# Fitting a nanobody to both ends of a thioesterase

This site on a thioesterase superfamily protein from Sphingobacteriaceae posed a mixed chemical problem. The two ends of the target chain lay close together, presenting acidic side chains, aromatic rings, exposed backbone and a hydrophobic tail to a single nanobody.

Target sequence: MNIDSYHYKTNIPIRFGDLNAFGVVNNDVFLTYFEMAHSGYWRQIVNWKSVSKGIIIQNAEINYKKPVRFNDELFAYVKISNLRNCSFEVDYILTILHAGEEDVCTTGKTVCVFFNYNTNKPERIPAIERQKMIDFEALVY

Starting nanobody: EVQLVESGGGLVQTGDSLRLSCAASGSVISSDTTAWFRQAPGKQRELVARVDRSGSIEYADFAKVRFTISRDTAKQTVYLQMSSLRPEDTAVYYCAVIGLNRPYWGQGTQVTVSS

Computed backbone of the complex, before any changes:
Amino acid sequence: MNIDSYHYKTNIPIRFGDLNAFGVVNNDVFLTYFEMAHSGYWRQIVNWKSVSKGIIIQNAEINYKKPVRFNDELFAYVKISNLRNCSFEVDYILTILHAGEEDVCTTGKTVCVFFNYNTNKPERIPAIERQKMIDFEALVY
Amino acid sequence: EVQLVESGGGLVQTGDSLRLSCAASGSVISSDTTAWFRQAPGKQRELVARVDRSGSIEYADFAKVRFTISRDTAKQTVYLQMSSLRPEDTAVYYCAVIGLNRPYWGQGTQVTVSS
Repeated sequence: MNIDSYHYKTNIPIRFGDLNAFGVVNNDVFLTYFEMAHSGYWRQIVNWKSVSKGIIIQNAEINYKKPVRFNDELFAYVKISNLRNCSFEVDYILTILHAGEEDVCTTGKTVCVFFNYNTNKPERIPAIERQKMIDFEALVY
Repeated sequence: EVQLVESGGGLVQTGDSLRLSCAASGSVISSDTTAWFRQAPGKQRELVARVDRSGSIEYADFAKVRFTISRDTAKQTVYLQMSSLRPEDTAVYYCAVIGLNRPYWGQGTQVTVSS
């Protein structure tokens, strides 16, 4: 796991409703955090604006390393790691900033499919948006 | 804002060597991913080589044997040493610096390899 290979970082706002009775973020909420971070990537790097086409998560894996609490300063790093014609993989590292040091608290991966909601079918990632991901990630294509 | 200036391009013969340079206007070469891309006429831009923030290097398949990326952090410069050049290496070569959330691109330098 190499955080230095990631080019996108964003703050993740922890919501009061994310917490269990012990003040710890529930495990299922981390998929929402991944989606928040990837949505930021998709908006800022890819500049995607359509509502008729978008991303569907086909598969997700999450590795919990440290608990996250409401007052933690949480960041997410996002990388596109495997870019295919209609699908791609997104890698995540979440960190907590404490005393000037970032500690990894969660890692994960999603498999994403570019999808047309009008046809209910996967579609080829458009060439412009595909190129933006290749450029930003410095991917071999 | 960071500015990147490529140099070292030109017209060369098949089999020649050429060294491209990319000078950065800020202290970004050691702290950000640095990369070379190329774009041949009518083709999409493609990665040639990159160095991430840890110094880890990756090359495109066509470049693995013939090209070397390196950097000089004191001079804030990244290099691409190209050897055994072929006509299909003819392209505009672009330097990129990819920081957190923000990429910077040079304007490019033309490399033309004659048969």

All structures and outcomes here were computed rather than measured. Numbering runs sequentially along each chain, not by an antibody scheme, and every mutation belongs to the binder. Each step was compared with the baseline, the best design up to that point.

## CDR2 and CDR3 at the target's two ends

The first step, R53→Q/R102→N, gave a far poorer predicted binder. In CDR2, R53 had formed a salt bridge with target D4 and hydrogen-bonded to the backbone of I3 and Y6, while R102 in CDR3 only grazed target F136. The variant could not be placed reliably. Losing the charge beside D4 is a plausible cause, though neither mutation was isolated.

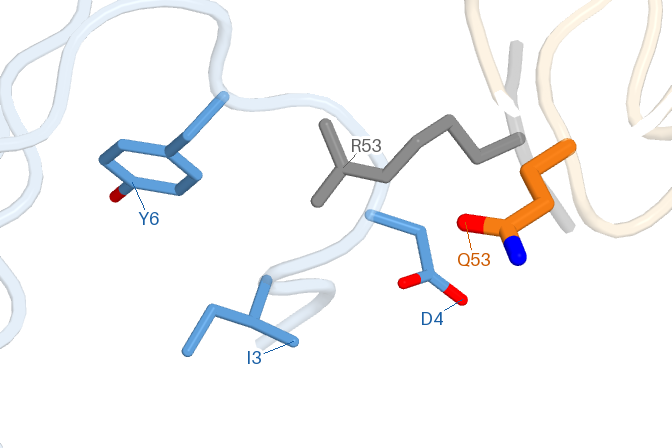
R53→Q laid onto the earlier pose near target I3, D4 and Y6, with the old side chain gray, the new one orange and target residues blue. These views use one predicted model apiece and draw its polar contacts as dashes; the description keeps to bonds found in a majority of the models.

With D52→E/P103→Q, predicted affinity was higher. The longer acid at 52 traded a hydrogen bond to target N2 for packing against S5, and Q103 rested on target F136 as proline had. Binder L100 also reached target Y77. Both mutations entered the baseline and shared the credit.

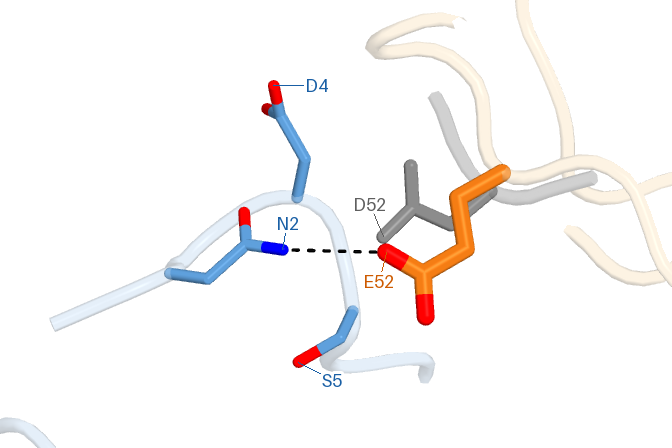
D52→E beside target N2, D4 and S5.

L100→K left predicted affinity about the same. Leucine had lain against target H7, K9 and Y77. Lysine kept H7 and Y77, lost K9 and hydrogen-bonded to the backbone of Y6, apparently an even trade. The baseline kept leucine.

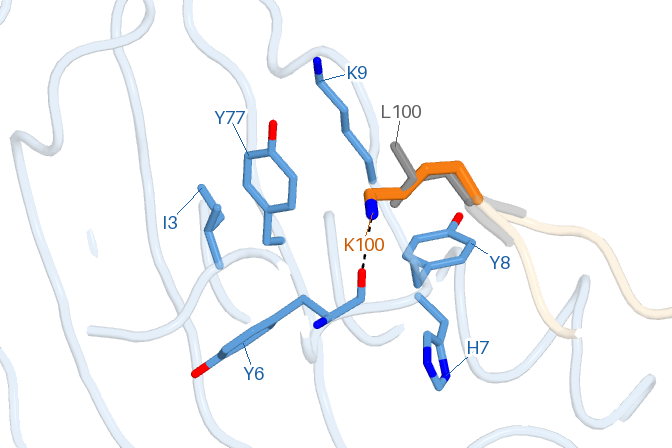
L100→K among target Y6, H7, K9 and Y77.

N101→R was far inferior by the score. Asparagine had paired backbone to backbone with target H7, packed against Y8 and hydrogen-bonded to the backbone of K9. With arginine, no dependable binding mode emerged, suggesting that a long, charged side chain fits poorly so close to the target's main chain.

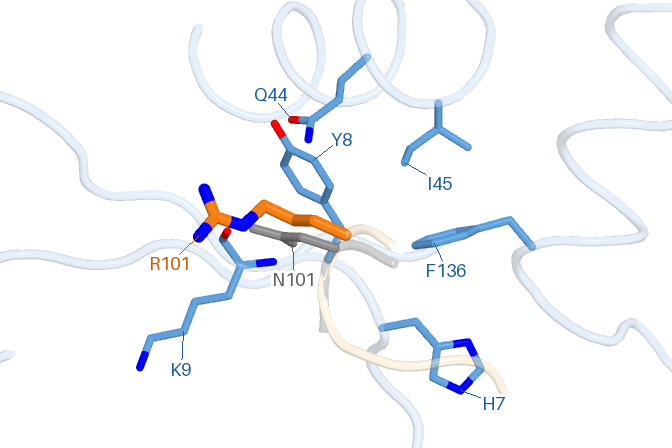
N101→R near target H7, Y8 and K9.

After E52→Y/L100→T, predicted affinity was much lower. Tyrosine still met target S5, but the shorter threonine held only K9, giving up H7 and Y77. Binder R50 gained a hydrogen bond to the target E137 backbone, while L47 and R53 lost their packing against target L139 and D4, respectively. Reduced reach at 100 may have mattered, as may the bulk at 52.

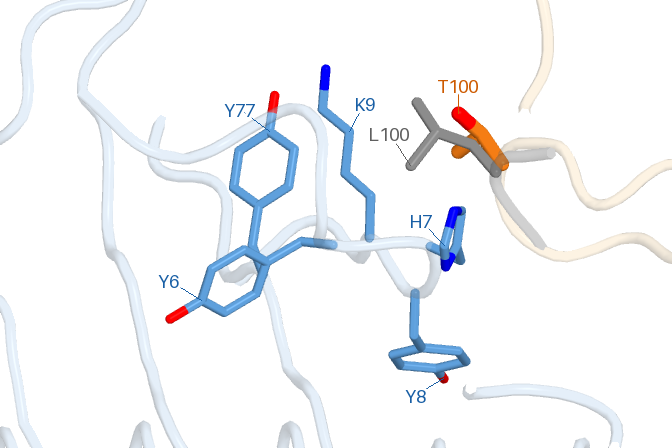
L100→T beside target H7, K9 and Y77.

## Around target H7 and F136

T33→S/R50→K was level with the baseline by the score. Serine preserved the hydrogen bond to target H7, and lysine the one to the A138 backbone, though each lost the accompanying packing. Those polar links may matter more than the exact side-chain shape. Neither mutation was kept.

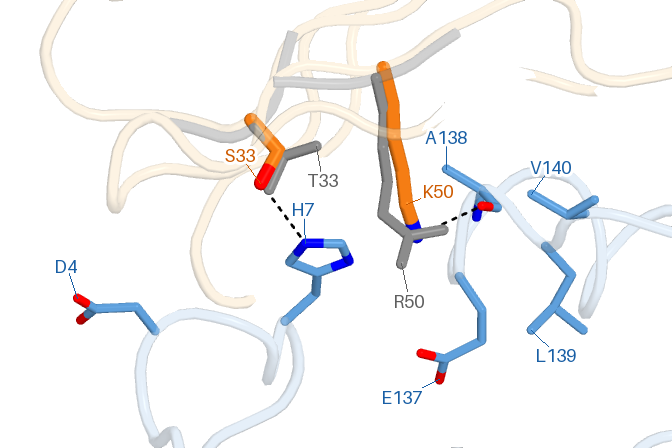
T33→S and R50→K near target H7 and A138.

I98→V/Q103→L made a much poorer predicted binder. The smaller valine still touched target H7 and F136, and leucine added D135 to the F136 contact. Elsewhere, binder L47, E52 and L100 lost their packing against target V140, S5 and H7, respectively, hinting that the whole interface sat less snugly.

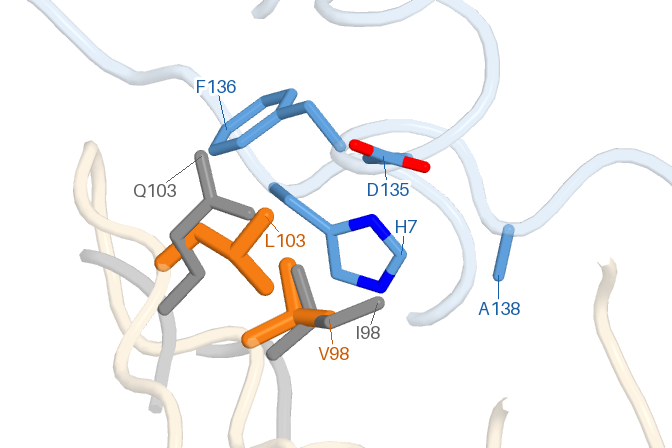
I98→V and Q103→L near target H7, D135 and F136.

D32→N, in CDR1, was superior by the score and joined the baseline. Neither the acid nor its neutral amide made a lasting contact with the target, so the contacts do not explain the gain.

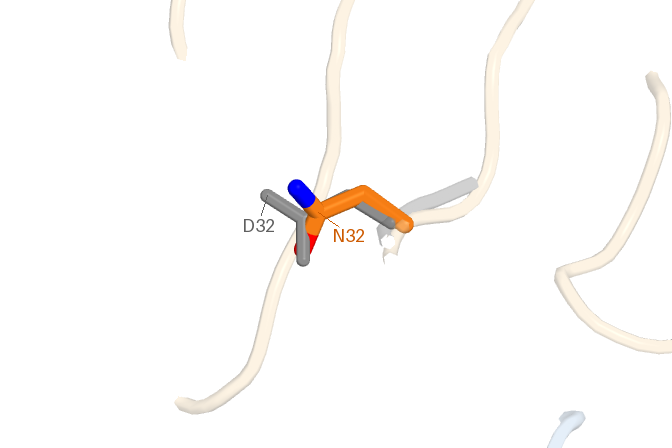
D32→N, with no target residue near enough to draw.

Predicted affinity was far lower with A35→Y/G99→Y. Alanine had made no consistent target contact, and glycine had only brushed target H7 and F136. The variant had no trustworthy placement, perhaps because there was no room for aromatic rings where such small residues had been.

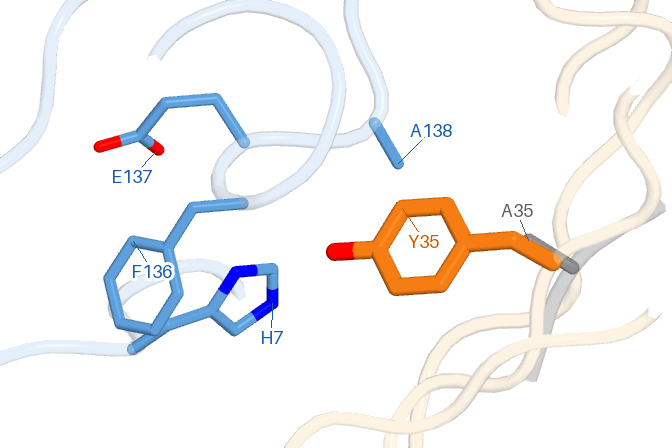
A35→Y laid onto the earlier pose near target H7, F136 and A138.

I98→L proved far inferior by the score. Leucine kept target H7 but exchanged F136 for A138, while binder Q103 gained hydrogen bonds to the target backbone at D135 and F136. These isomers differ only in where they branch, so isoleucine's shape between the two rings seems more valuable than the added bonds.

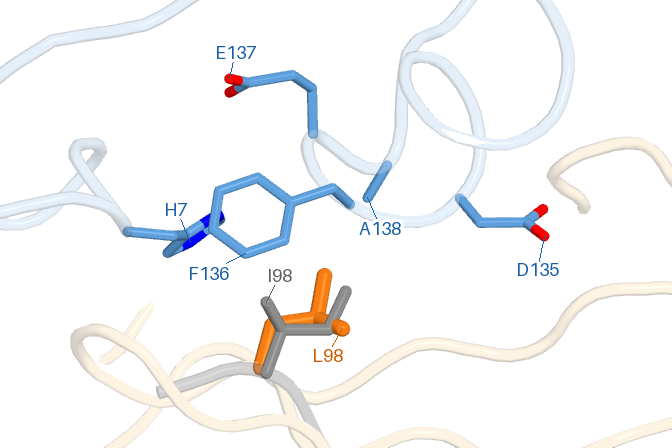
I98→L among target H7, F136 and A138.

## CDR3 along the target's backbone

G99→S/N101→F yielded a far poorer predicted binder. The nanobody adopted a different pose, with S99 making no stable contact. Position 101 left target H7, Y8 and K9 to pack against target E35, H38, I55 and I57, with a backbone hydrogen bond to Y117. These contacts reflected a relocation, not a better fit at the original site.

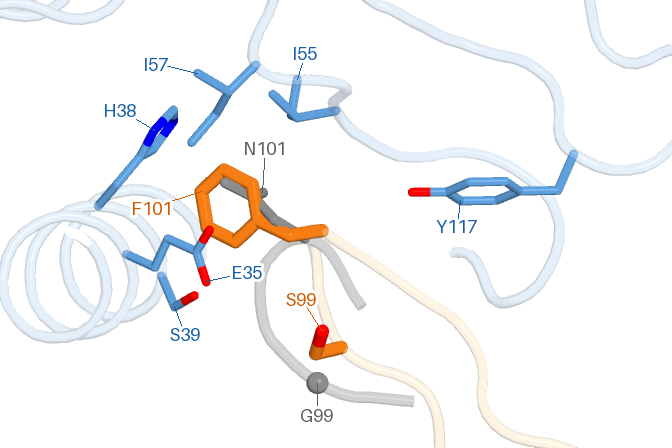
G99→S and N101→F, with the old binder laid onto the new pose near target E35, H38, I55, I57 and Y117.

For G99→V/N101→M, predicted affinity was much lower. Valine only skimmed target H7. Methionine retained the H7 backbone pairing and packed against Y8 and K9, but lost the hydrogen bond to the K9 backbone. Binder E52 and L100 also lost target S5 and Y77, respectively. Either the missing amide or the loss of glycine's flexibility could have contributed.

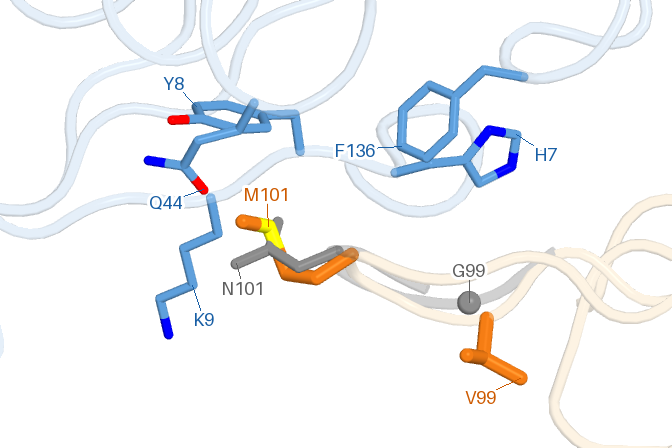
G99→V and N101→M near target H7, Y8 and K9.

## From CDR1 across to CDR3

T33→N/I98→Q was far inferior by the score. Both original residues had pressed against target H7, with threonine also hydrogen-bonding to it and isoleucine bridging to F136. No convincing complex was predicted, possibly because a polar amide replaced the hydrocarbon between those rings.

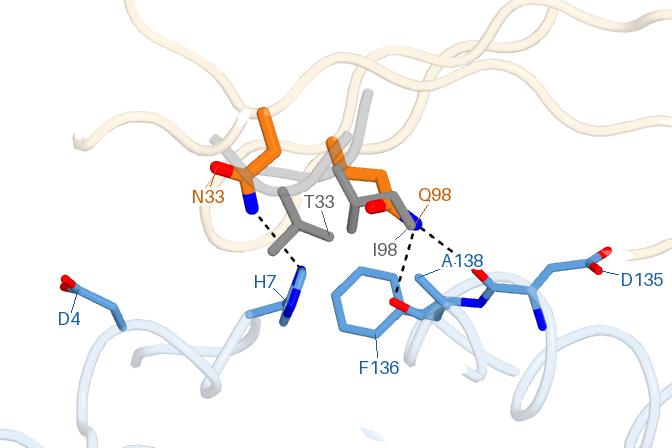
T33→N and I98→Q near target H7 and F136.

E52→D/Q103→R produced a much poorer predicted binder. In this baseline, E52 hydrogen-bonded to target N2 and packed against S5, whereas the shorter aspartate scarcely reached either. Arginine still lay on target F136. Binder R53 gained a hydrogen bond to the target D4 backbone and N101 gained packing against target K9, evidently without compensating.

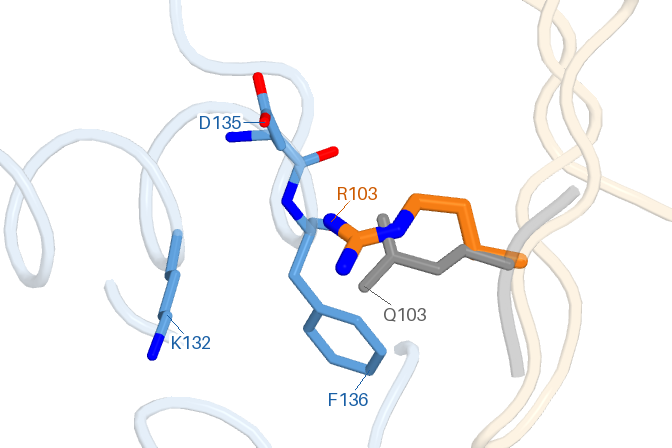
Q103→R beside target K132, D135 and F136.

With A35→V/N101→D, predicted affinity fell far below the baseline's. The pose became too uncertain to assign contacts. Aspartate's side chain cannot donate a hydrogen bond as asparagine's can, which may have broken the link to the target K9 backbone, although added bulk at 35 could also be responsible.

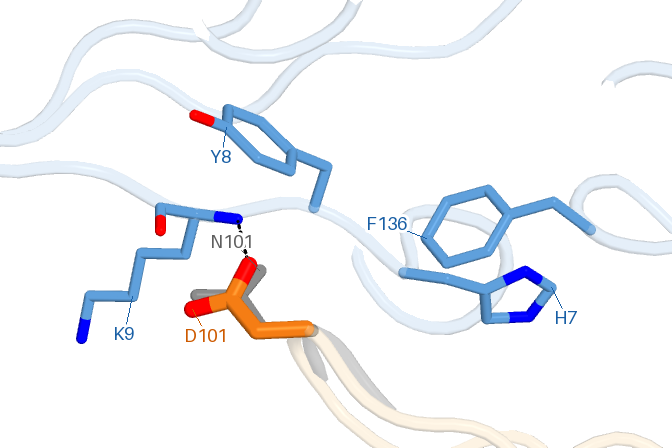
N101→D near target H7, Y8 and K9.

## The rim of the interface

S54→G/Y59→A was a comparable predicted binder and was not carried forward. Glycine gave up most of serine's contact with target D4, while position 59 only grazed V140 with either side chain. Neither original side chain seemed to contribute much.

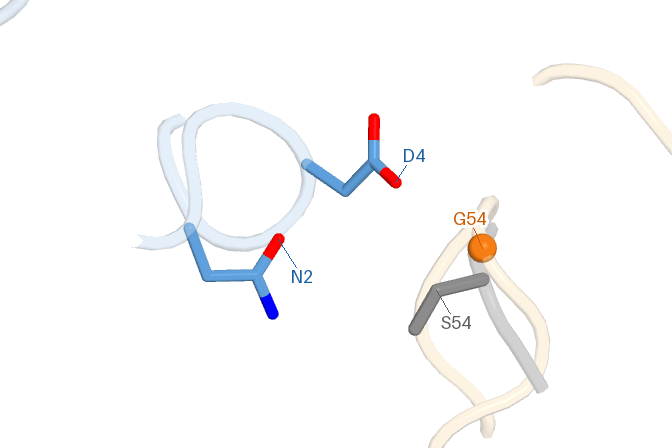
S54→G beside target N2 and D4.

G55→D/R102→W gave a better predicted binder and became the baseline. Position 55 still had no persistent target contact, and tryptophan, like arginine, merely brushed target F136. Binder L100 gained packing against target Y8, so the benefit may have come indirectly, through how CDR3 settled.

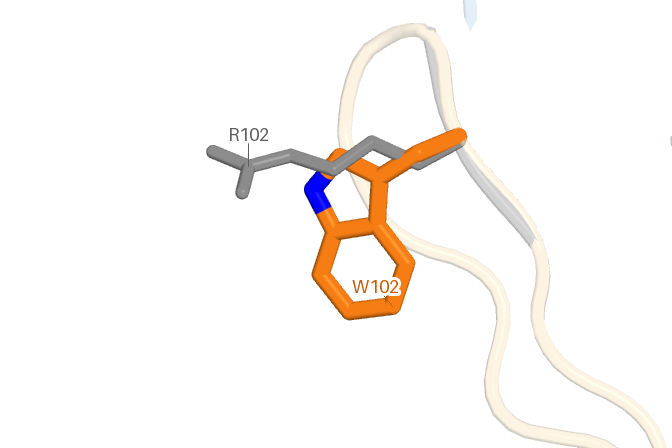
R102→W, with no target residue close enough to show.

G99→Y/Q103→Y was far inferior by the score. Glycine had lightly touched target H7, and glutamine had rested on F136. The variant could not be positioned with confidence, consistent with the new rings crowding CDR3.

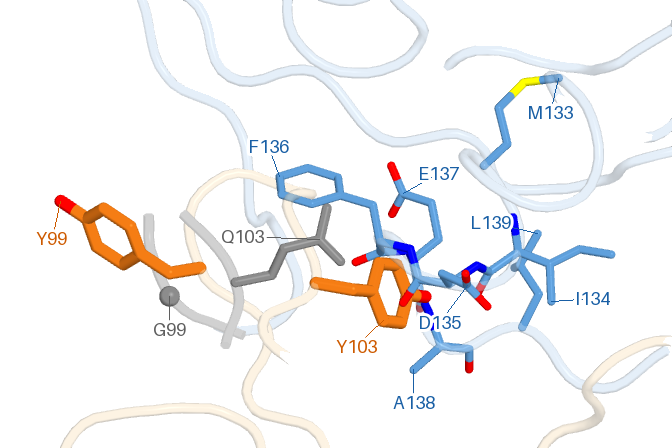
G99→Y and Q103→Y laid onto the earlier pose near target D135, F136 and A138.

## The whole interface

The best design combined D32→N/D52→E/G55→D/R102→W/P103→Q. It was a far better predicted binder than the start, with a confidently modelled interface.

Final sequence: EVQLVESGGGLVQTGDSLRLSCAASGSVISSNTTAWFRQAPGKQRELVARVERSDSIEYADFAKVRFTISRDTAKQTVYLQMSSLRPEDTAVYYCAVIGLNWQYWGQGTQVTVSS

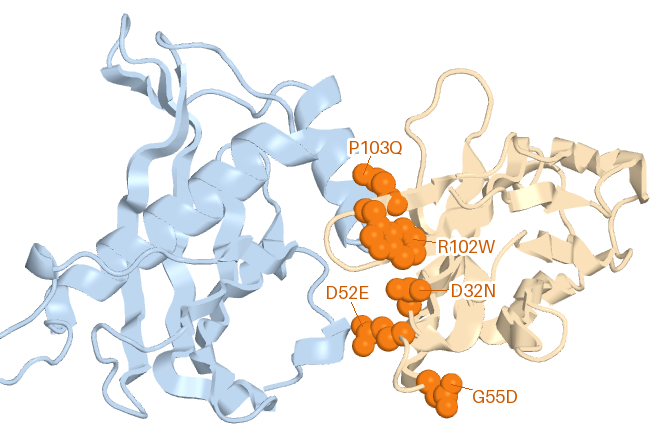
The final complex, with the target pale blue, the binder pale orange and side chains that differ from the start as orange spheres.

The predictions favor a binder that holds both ends of this target. In CDR3, that means isoleucine at 98 between target H7 and F136, asparagine at 101 along the backbone from H7 to K9, and a side chain at 100 long enough to reach target Y77, such as leucine or lysine. A small hydroxyl residue at 33 suits target H7, and a long basic residue at 50 suits the A138 backbone. Binder R53 is favored beside target D4, as is the E52/Q103 pair against target S5 and F136.

The framework, which was never mutated, supplied the grip on the target's C-terminal end: binder F37, L47 and W105 covered target D135 and A138 to V140, and binder R45 formed a salt bridge with D135. The predictions disfavor replacing I98 or N101, and every variant that enlarged A35 or G99 fared poorly, though always alongside another mutation. They favor preserving this close-fitting center and varying its surroundings, as with N32 and the D55/W102 pair.